Q: Which surface of the target does the binder cover?

A: The target is an FHA domain-containing protein from Amycolatopsis orientalis. The binder, a nanobody, covers a patch made mostly of loops and the strands beside them, offering exposed backbone, acidic side chains and a few hydrophobic ones. All structures and binding effects here are computed predictions, not laboratory measurements.

Q: Here is the target sequence: MSDEGRSDPDPLAHTSRTVSAPVPRPSEEPQAAAPVIPRPGATLNIVRGPGIQEPVTIELTKDTTVVGRHPSSDVVLNDPTVSRHHIELRRSGGEVVITDLGSLNGTYVNRIPMDRRVLADGDMVWVGRYRLLFRSGE

And here is the starting nanobody: QVQLQESGGGLVQPGGSLRLSCAASGFTLSSYINRWYRQAPGEEREFVAFINKGGSYINYADSVKGRFTISRDNGKNTLYLQMNSLKPEDTAVYFCVAFLGPGEKSWGQGTQVTVSS

The two are predicted to dock like this:
């Protein structure tokens, strides 16, 4: 059954069959030192999970945002189903790339297990029992 | 029912090589068999390698980079781990895993790899 979420929208996909080394990241367009101007930007919105009674909006203002159970994470999801450092969200070239940091329970985007993906507006991310809605801001 | 079967483990001397296989049976869920983990005695299970559905993105734990190669044959529902230049620190039970949905996963039985002189 291929009704939903089974396609792999991974923007890093290409035709390699066997790769003996890590595939390079897709973008060489890092936009370091962008102007410090407050503007609408990408958000990660916690819409479901333990202790979540209404959505929690997190602005992705840092170059790198770590989400995990450990208190040192930028976004702390204190639940046993979340690894200490579960995912990383990296801003690069106007895109946000999600990367699973070796979590025990995995990371899903739109119900498909992923290690790394360029997020698109409306993508739903599962981290343990949490559901996180990505909004690109544009 | 999805079942995962690892094979190819064994005893090998330092510097040797092994190729692990993880075969899935049941429905065609091979696109969800993307990762190898390992567990050394007295330690927590740790990530080893990842390959995405299309095969275009691969990631390794730092401890195995340059020595291990993950691959997958979706037509055979089989995930592979080629392990070269093995070290005693690689001694562990190696597992593949199918991530079936949030909070739902299926592990294989594991295959023992022992690197000892």
């Amino acid at each position: 059954m291929s009704d939903e979420g089974r396609s792999d929208p991974d923007p890093l996909a290409h035709t390699s069959r066997t790769v003996s080394a890590p595939v390079p990241r897709p973008s060489e367009e890092p936009q370091a030192a962008a102007p410090v101007i407050p503007r609408p930007g990408a958000t990660l919105n916690i819409v479901r999970g333990p202790g979540i009674q209404e959505p929690v909006t997190i602005e992705l203002t840092k170059d790198t945002t770590v989400v995990g159970r450990h208190p040192s994470s930028d976004v702390v999801l204190n639940d046993p189903t979340v690894s200490r450092h579960h995912i990383e969200l990296r801003r690069s070239g106007g895109e946000v790339v999600i990367t699973d940091l070796g979590s025990l329970n995995g990371t899903y985007v739109n119900r498909i297990p992923m290690d790394r993906r360029v997020l698109a507006d409306g993508d739903m991310v599962w981290v343990g029992r949490y559901r996180l809605l990505f909004r690109s801001g544009e | 029912q999805v079942q995962l079967q690892e094979s190819g483990g064994g005893l090998v001397q330092p510097g040797g090589s092994l190729r692990l296989s993880c075969a899935a049976s049941g429905f065609t869920l091979s696109s969800y068999i993307n990762r190898w983990y390992r567990q050394a005695p007295g330690e927590e299970r740790e990530f080893v390698a990842f390959i995405n559905k299309g095969g275009s993105y691969i990631n390794y734990a730092d401890s195995v980079k340059g020595r291990f190669t993950i691959s997958r044959d979706n037509g055979k529902n089989t995930l592979y781990l080629q392990m070269n230049s093995l070290k005693p620190e690689d001694t562990a039970v190696y597992f593949c895993v199918a991530f079936l949905g949030p909070g739902e996963k299926s592990w294989g039985q594991g295959t023992q790899v022992t690197v000892s002189s």

How are the mutations numbered and compared?

A: Numbering is sequential along each chain, with no antibody scheme. Each round mutates the working design, the best so far, and is compared with it.

Q: What does S56H do in CDR2?

A: It underperforms in silico and is dropped. The binder's S56 has no consistent contact with the target, and with histidine there the nanobody cannot be placed reliably. No lost contact accounts for this.

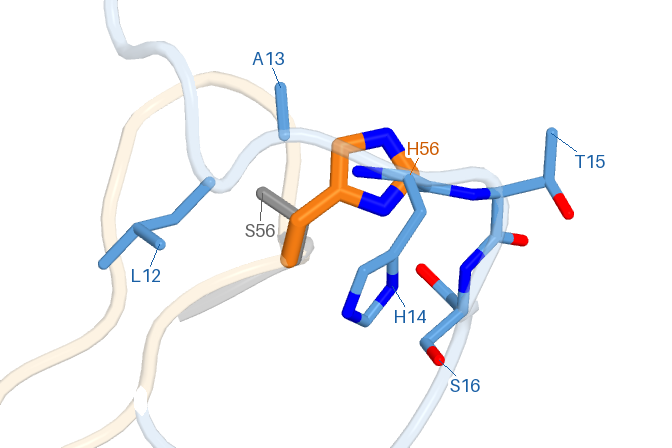
S56H overlaid on the earlier pose near target residues L12 to S16, with the old side chain gray, the new one orange and the target's residues blue. Dashes in these pictures mark polar contacts in a single prediction; the text goes by what most predictions agree on, which may be fewer bonds.

Q: And F99R, in CDR3?

A: The modelled interaction gets much weaker, so phenylalanine stays. Its ring rests against the target's N105, G106 and P113, whereas the arginine variant has no dependable binding position. A flexible, charged chain is probably a poor substitute for a flat ring on this surface.

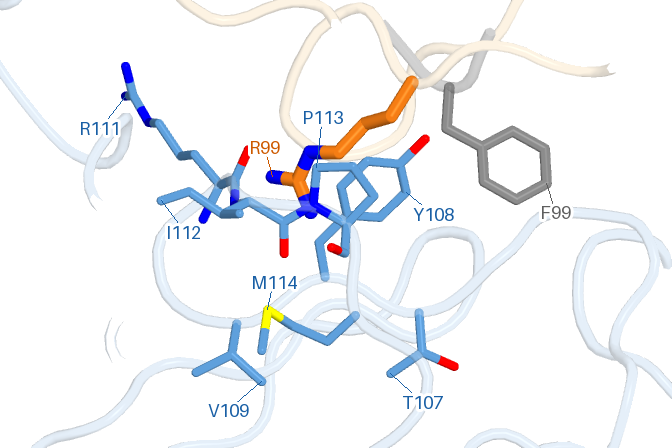
F99R overlaid on the earlier pose, with target residues including Y108, R111 and P113.

Q: What about K53Y+S56Y in CDR2?

A: The pair is predicted to be deleterious and is not kept. Neither original residue holds the target steadily, and the variant's placement is uncertain. Both larger rings tried at binder position 56 accompany a loss, but the two tyrosines' effects cannot be separated.

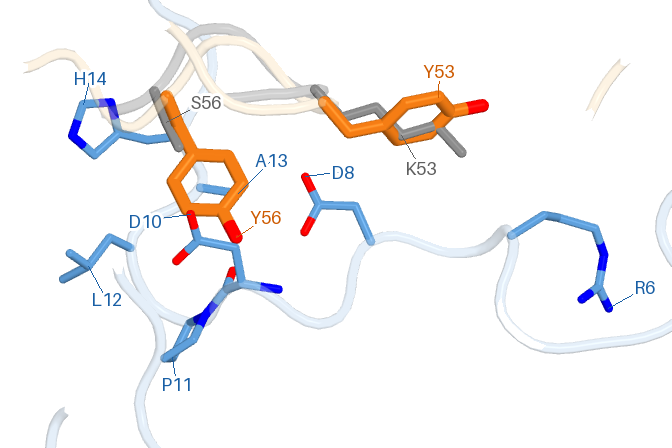
K53Y+S56Y overlaid on the earlier pose, near target residues R6, D8 and D10 to H14.

Q: How does Y57R+I58T fare in the same loop?

A: The modelled interface improves, and this becomes the working design. The binder's Y57 lies against the target's D115 and R116. Arginine forms a salt bridge with D115 and still touches R116, despite their like charges. Position 58 has no lasting contact before or after. The nanobody also shifts, bringing its P102 against the target's R111. The salt bridge is a plausible cause, though the mutations arrive together.

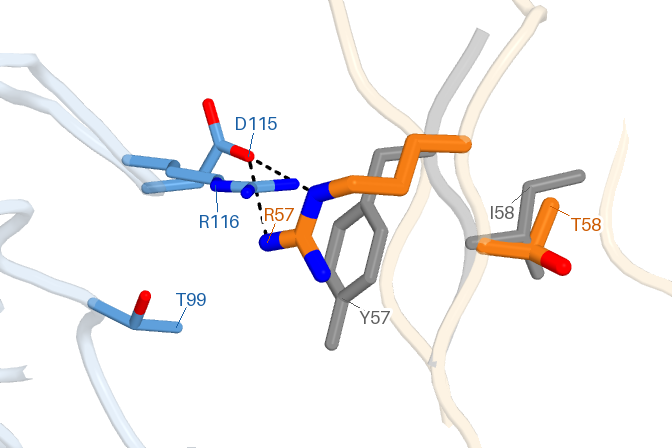
Y57R+I58T with the old binder overlaid on the new pose, beside target residues T99, D115 and R116.

Q: What happens with F50L, also in CDR2?

A: This variant is predicted to bind more weakly, and is set aside. Leucine touches the target's D115 as phenylalanine does, and neither can hydrogen-bond to it. The binder's I33 gains contact with the target's M114, but its Y32 leaves P113 and its R35 sits less snugly against D100. Leucine may disturb its neighbours while offering the aspartate nothing new.

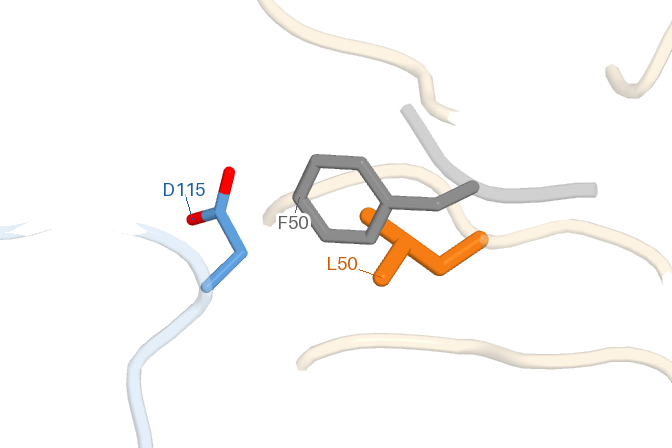
F50L beside the target's D115.

Q: And Y32T, in CDR1?

A: It underperforms badly in silico, so tyrosine remains. The binder's Y32 leans on the target's P113, and with threonine no trustworthy complex emerges. Aromatic rings often pair well with proline, though the tyrosine might also support its own loop.

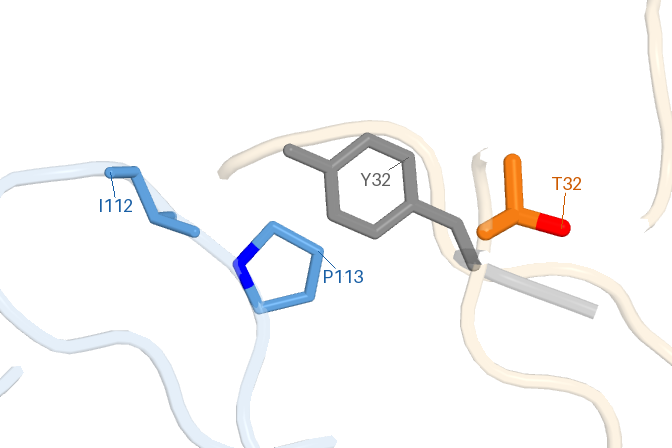
Y32T beside the target's I112 and P113.

Q: What does F99L do?

A: The modelled interface deteriorates sharply, and the mutation is discarded. In the working design, the binder's F99 spans the target's N105, G106, Y108 and P113. With leucine, the binding position is uncertain. Hydrophobicity alone seems insufficient, and the ring's flat shape probably matters.

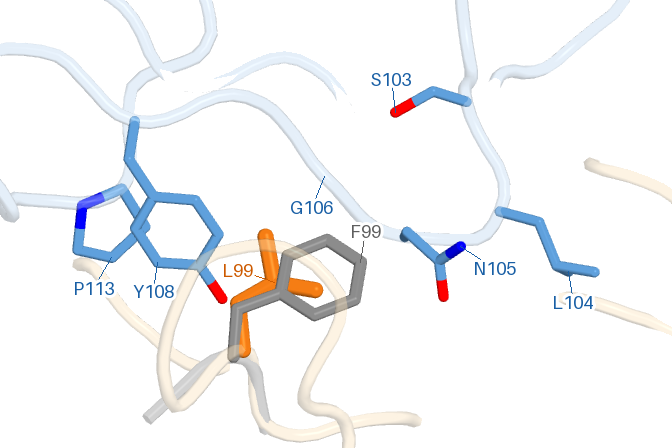
F99L overlaid on the earlier pose, with target residues S103 to G106, Y108 and P113.

Q: How about K105S in CDR3?

A: It is predicted to be strongly deleterious, so lysine stays. The binder's K105 hydrogen-bonds to the target's N105 and the backbone of L104, while serine keeps no steady contact, probably because it is too short. The binder's Y32 and R35 also lose packing against the target's P113 and D100. New contacts from its I33 to P113 and its F99 to L104 evidently do not compensate.

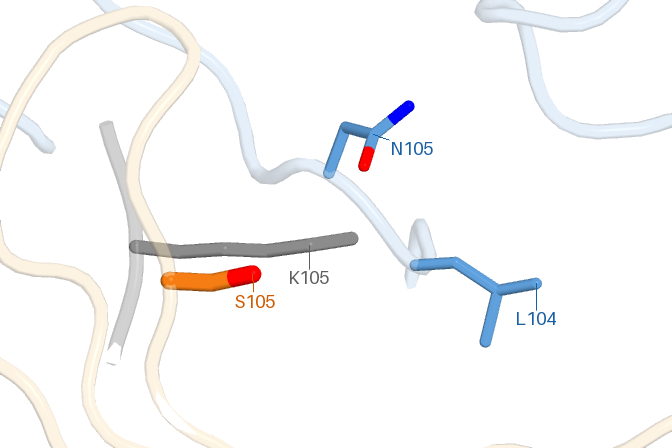
K105S beside the target's L104 and N105.

Q: And P102T, in that loop?

A: Predicted binding is far weaker, and proline is retained. The binder's P102 nestles against the target's Y108, R111 and W126, whereas the threonine variant cannot be positioned with confidence. Proline likely both fits the aromatic side chains and stiffens CDR3, where neighbouring G101 makes a backbone hydrogen bond to the target's Y108.

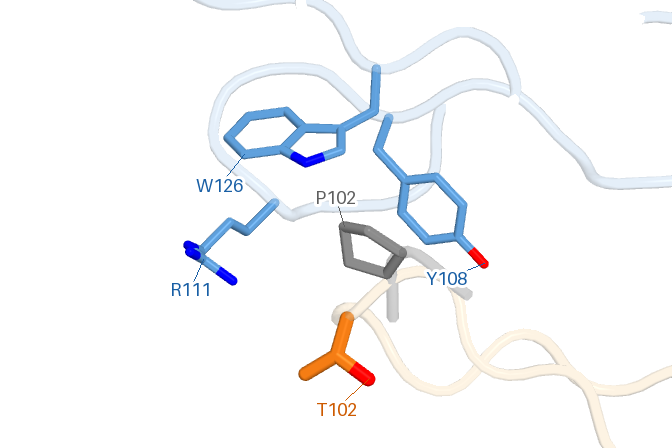
P102T overlaid on the earlier pose, with the target's Y108, R111 and W126.

Q: What comes of R35Y in CDR1?

A: The modelled interaction gets much weaker, so it is not adopted. The binder's R35 forms a salt bridge with the target's D100 and a hydrogen bond to the backbone of S103. Tyrosine lacks the charge for that bridge, which may be why the variant has no reliable placement.

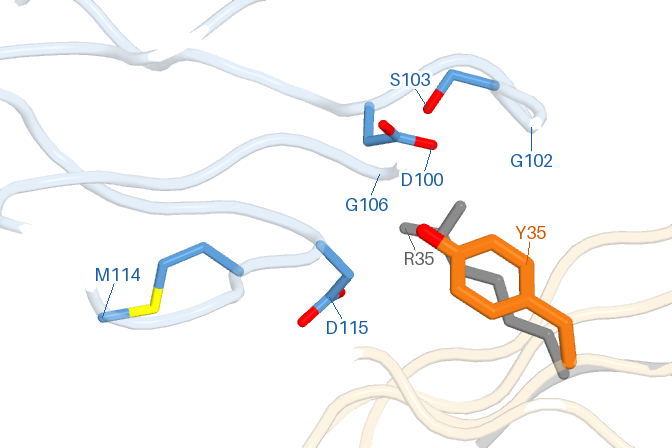
R35Y overlaid on the earlier pose, with target residues including D100, S103 and D115.

Q: And R35S+F50Y?

A: That combination underperforms by a wide margin in silico and is dropped. It replaces both the arginine that holds the target's D100 and S103 and the phenylalanine against D115, leaving the complex uncertain. Losing the arginine could be enough, but the tyrosine's share is unknown.

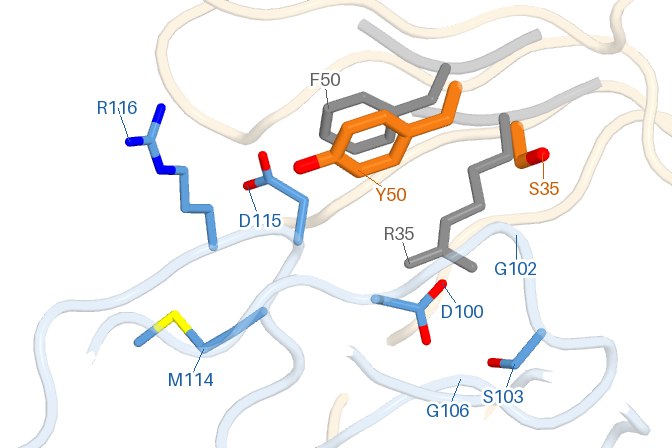
R35S+F50Y overlaid on the earlier pose, with target residues including D100, S103 and D115.

Q: What does F50N do?

A: It is predicted to bind more tightly, and joins Y57R+I58T in the working design. Phenylalanine only lies against the target's D115, while asparagine hydrogen-bonds to it. The binder's I33 now touches D115 too, and its Y37 gains a hydrogen bond to the backbone of the target's G102, although Y32 loses contact with P113. A compact hydrogen-bond donor seems to suit the aspartate better than either phenylalanine or leucine.

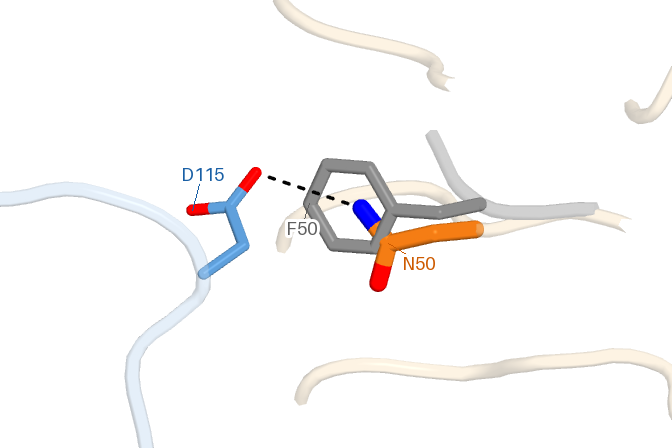
F50N beside the target's D115.

Q: How does N59Q fare in CDR2?

A: It is predicted to be about neutral, so the working design is unchanged. The binder's N59 only grazes the target's D115. The longer glutamine hydrogen-bonds to the backbone of the target's D100, and the nanobody shifts. A new hydrogen bond need not bring a net gain.

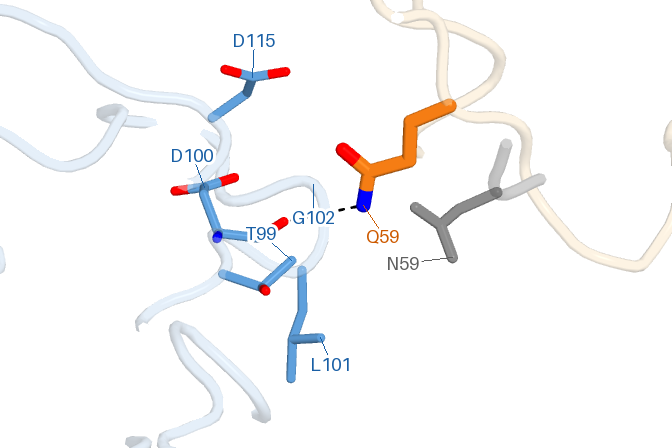
N59Q beside target residues T99 to G102 and D115.

Q: What about R57Q?

A: The modelled interface deteriorates greatly, and arginine stays. Glutamine gives up the salt bridge to the target's D115 and merely brushes R116. This single mutation suggests that the attraction to D115 outweighs any repulsion from R116, and supports a role for arginine in the gain from Y57R+I58T.

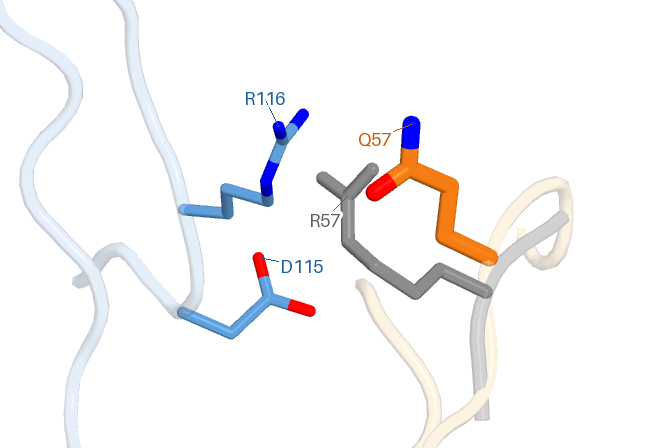
R57Q beside the target's D115 and R116.

Q: And F99Y?

A: It is predicted to be highly deleterious and is not kept. The binder's F99 now sits against the target's L104, N105 and G106. Tyrosine hydrogen-bonds to the backbone of S103 and L104 and touches N105, G106 and P113, but the nanobody shifts. Its Y32 regains P113, while its I33 leaves the target's D115 and its R57 loses the salt bridge there. Accommodating the hydroxyl appears to cost more elsewhere than it earns locally.

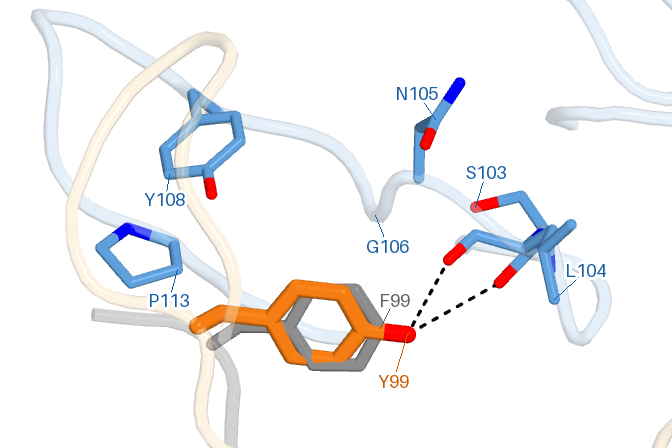
F99Y beside target residues S103 to G106, Y108 and P113.

Q: What happens with K105N?

A: The modelled interaction gets stronger, and the mutation enters the working design. At this stage the lysine hydrogen-bonds to the target's N105. The new asparagine bonds to that residue's backbone and also to the target's Y108. Positive charge is apparently unnecessary here: an amide can both donate and accept hydrogen bonds, and reaches further than serine.

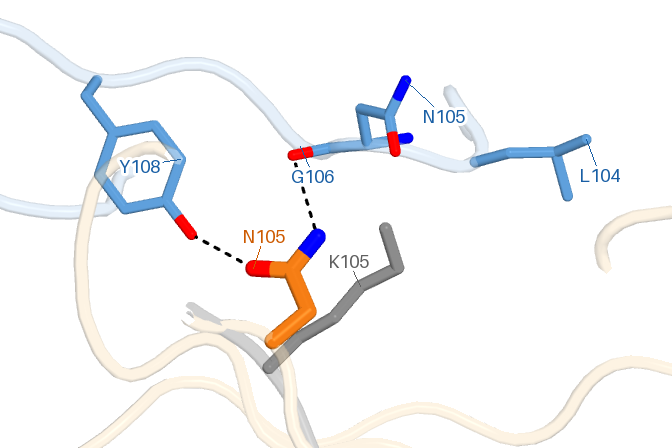
K105N beside target residues L104, N105, G106 and Y108.

Q: How about N52D in CDR2?

A: It underperforms in silico and is left out. The binder's N52 makes slight contact with the target's D115, and aspartate makes no stable contact. The binder's N50 still touches D115 but loses its hydrogen bond, while its R35 gains a salt bridge there. A negative charge so near D115 probably unsettles this polar network.

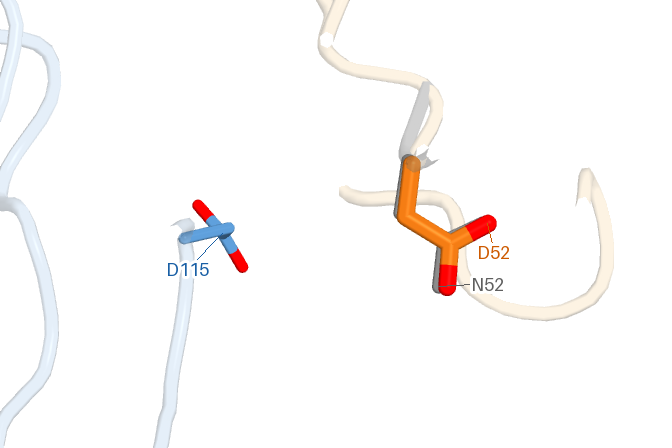
N52D beside the target's D115.

Q: And R35N?

A: This variant is predicted to bind far more weakly, so arginine remains. The salt bridge to the target's D100 and the hydrogen bond to the S103 backbone give way to an uncertain placement. Like tyrosine and serine, asparagine lacks the charge and reach that this position seems to need.

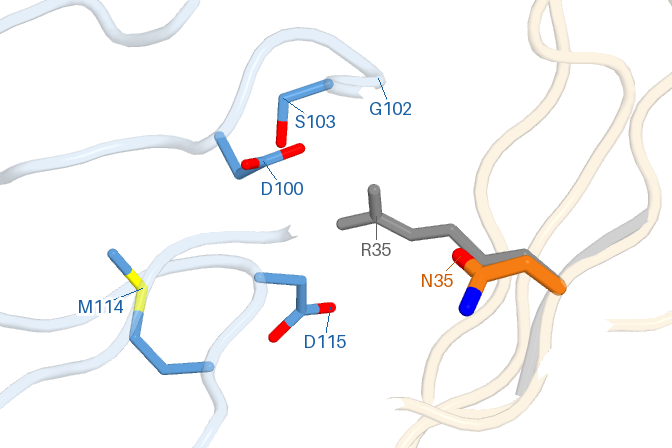
R35N overlaid on the earlier pose, with target residues including D100, S103 and D115.

Q: Which design comes out best overall?

A: The one carrying F50N+Y57R+I58T+K105N. It far outperforms the starting nanobody in silico, and its interface is predicted with confidence.

Its sequence is: QVQLQESGGGLVQPGGSLRLSCAASGFTLSSYINRWYRQAPGEEREFVANINKGGSRTNYADSVKGRFTISRDNGKNTLYLQMNSLKPEDTAVYFCVAFLGPGENSWGQGTQVTVSS

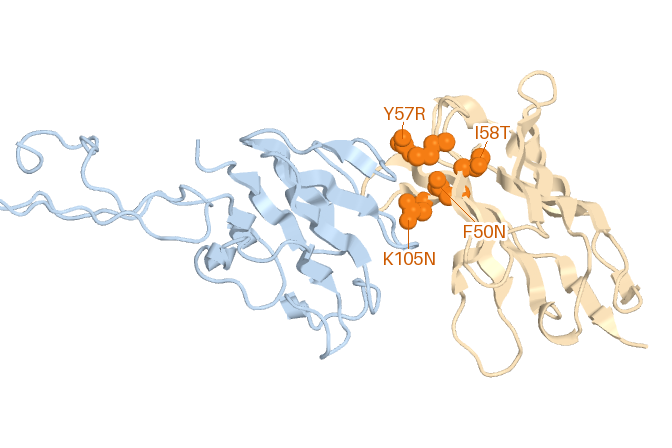
The whole final complex, with the target pale blue, the binder pale orange and the side chains that differ from the start as orange spheres.

Q: What does this target want from a binder?

A: The predictions favor a positive partner for each of the target's two aspartates at this site: binder R35 for D100 and binder R57 for D115. They also favor compact amides, with asparagine at binder position 50 bonding to D115 and asparagine at binder position 105 bonding to the target's N105 backbone and Y108.

Shape matters alongside charge. The models prefer phenylalanine at binder position 99, across the target's N105, G106, Y108 and P113, and proline at 102, against Y108, R111 and W126. The framework's Y37, R45, F47 and W107 cover the target's G102 to L104, although no round varies them.

The predictions disfavor removing either of those arginines, replacing F99 even with a close relative, and putting threonine at binder position 32 or 102. They also argue against serine at 105, leucine at 50, an acid at 52 and bulky rings at 56. Above all, they favor new hydrogen bonds that leave the existing salt bridges intact.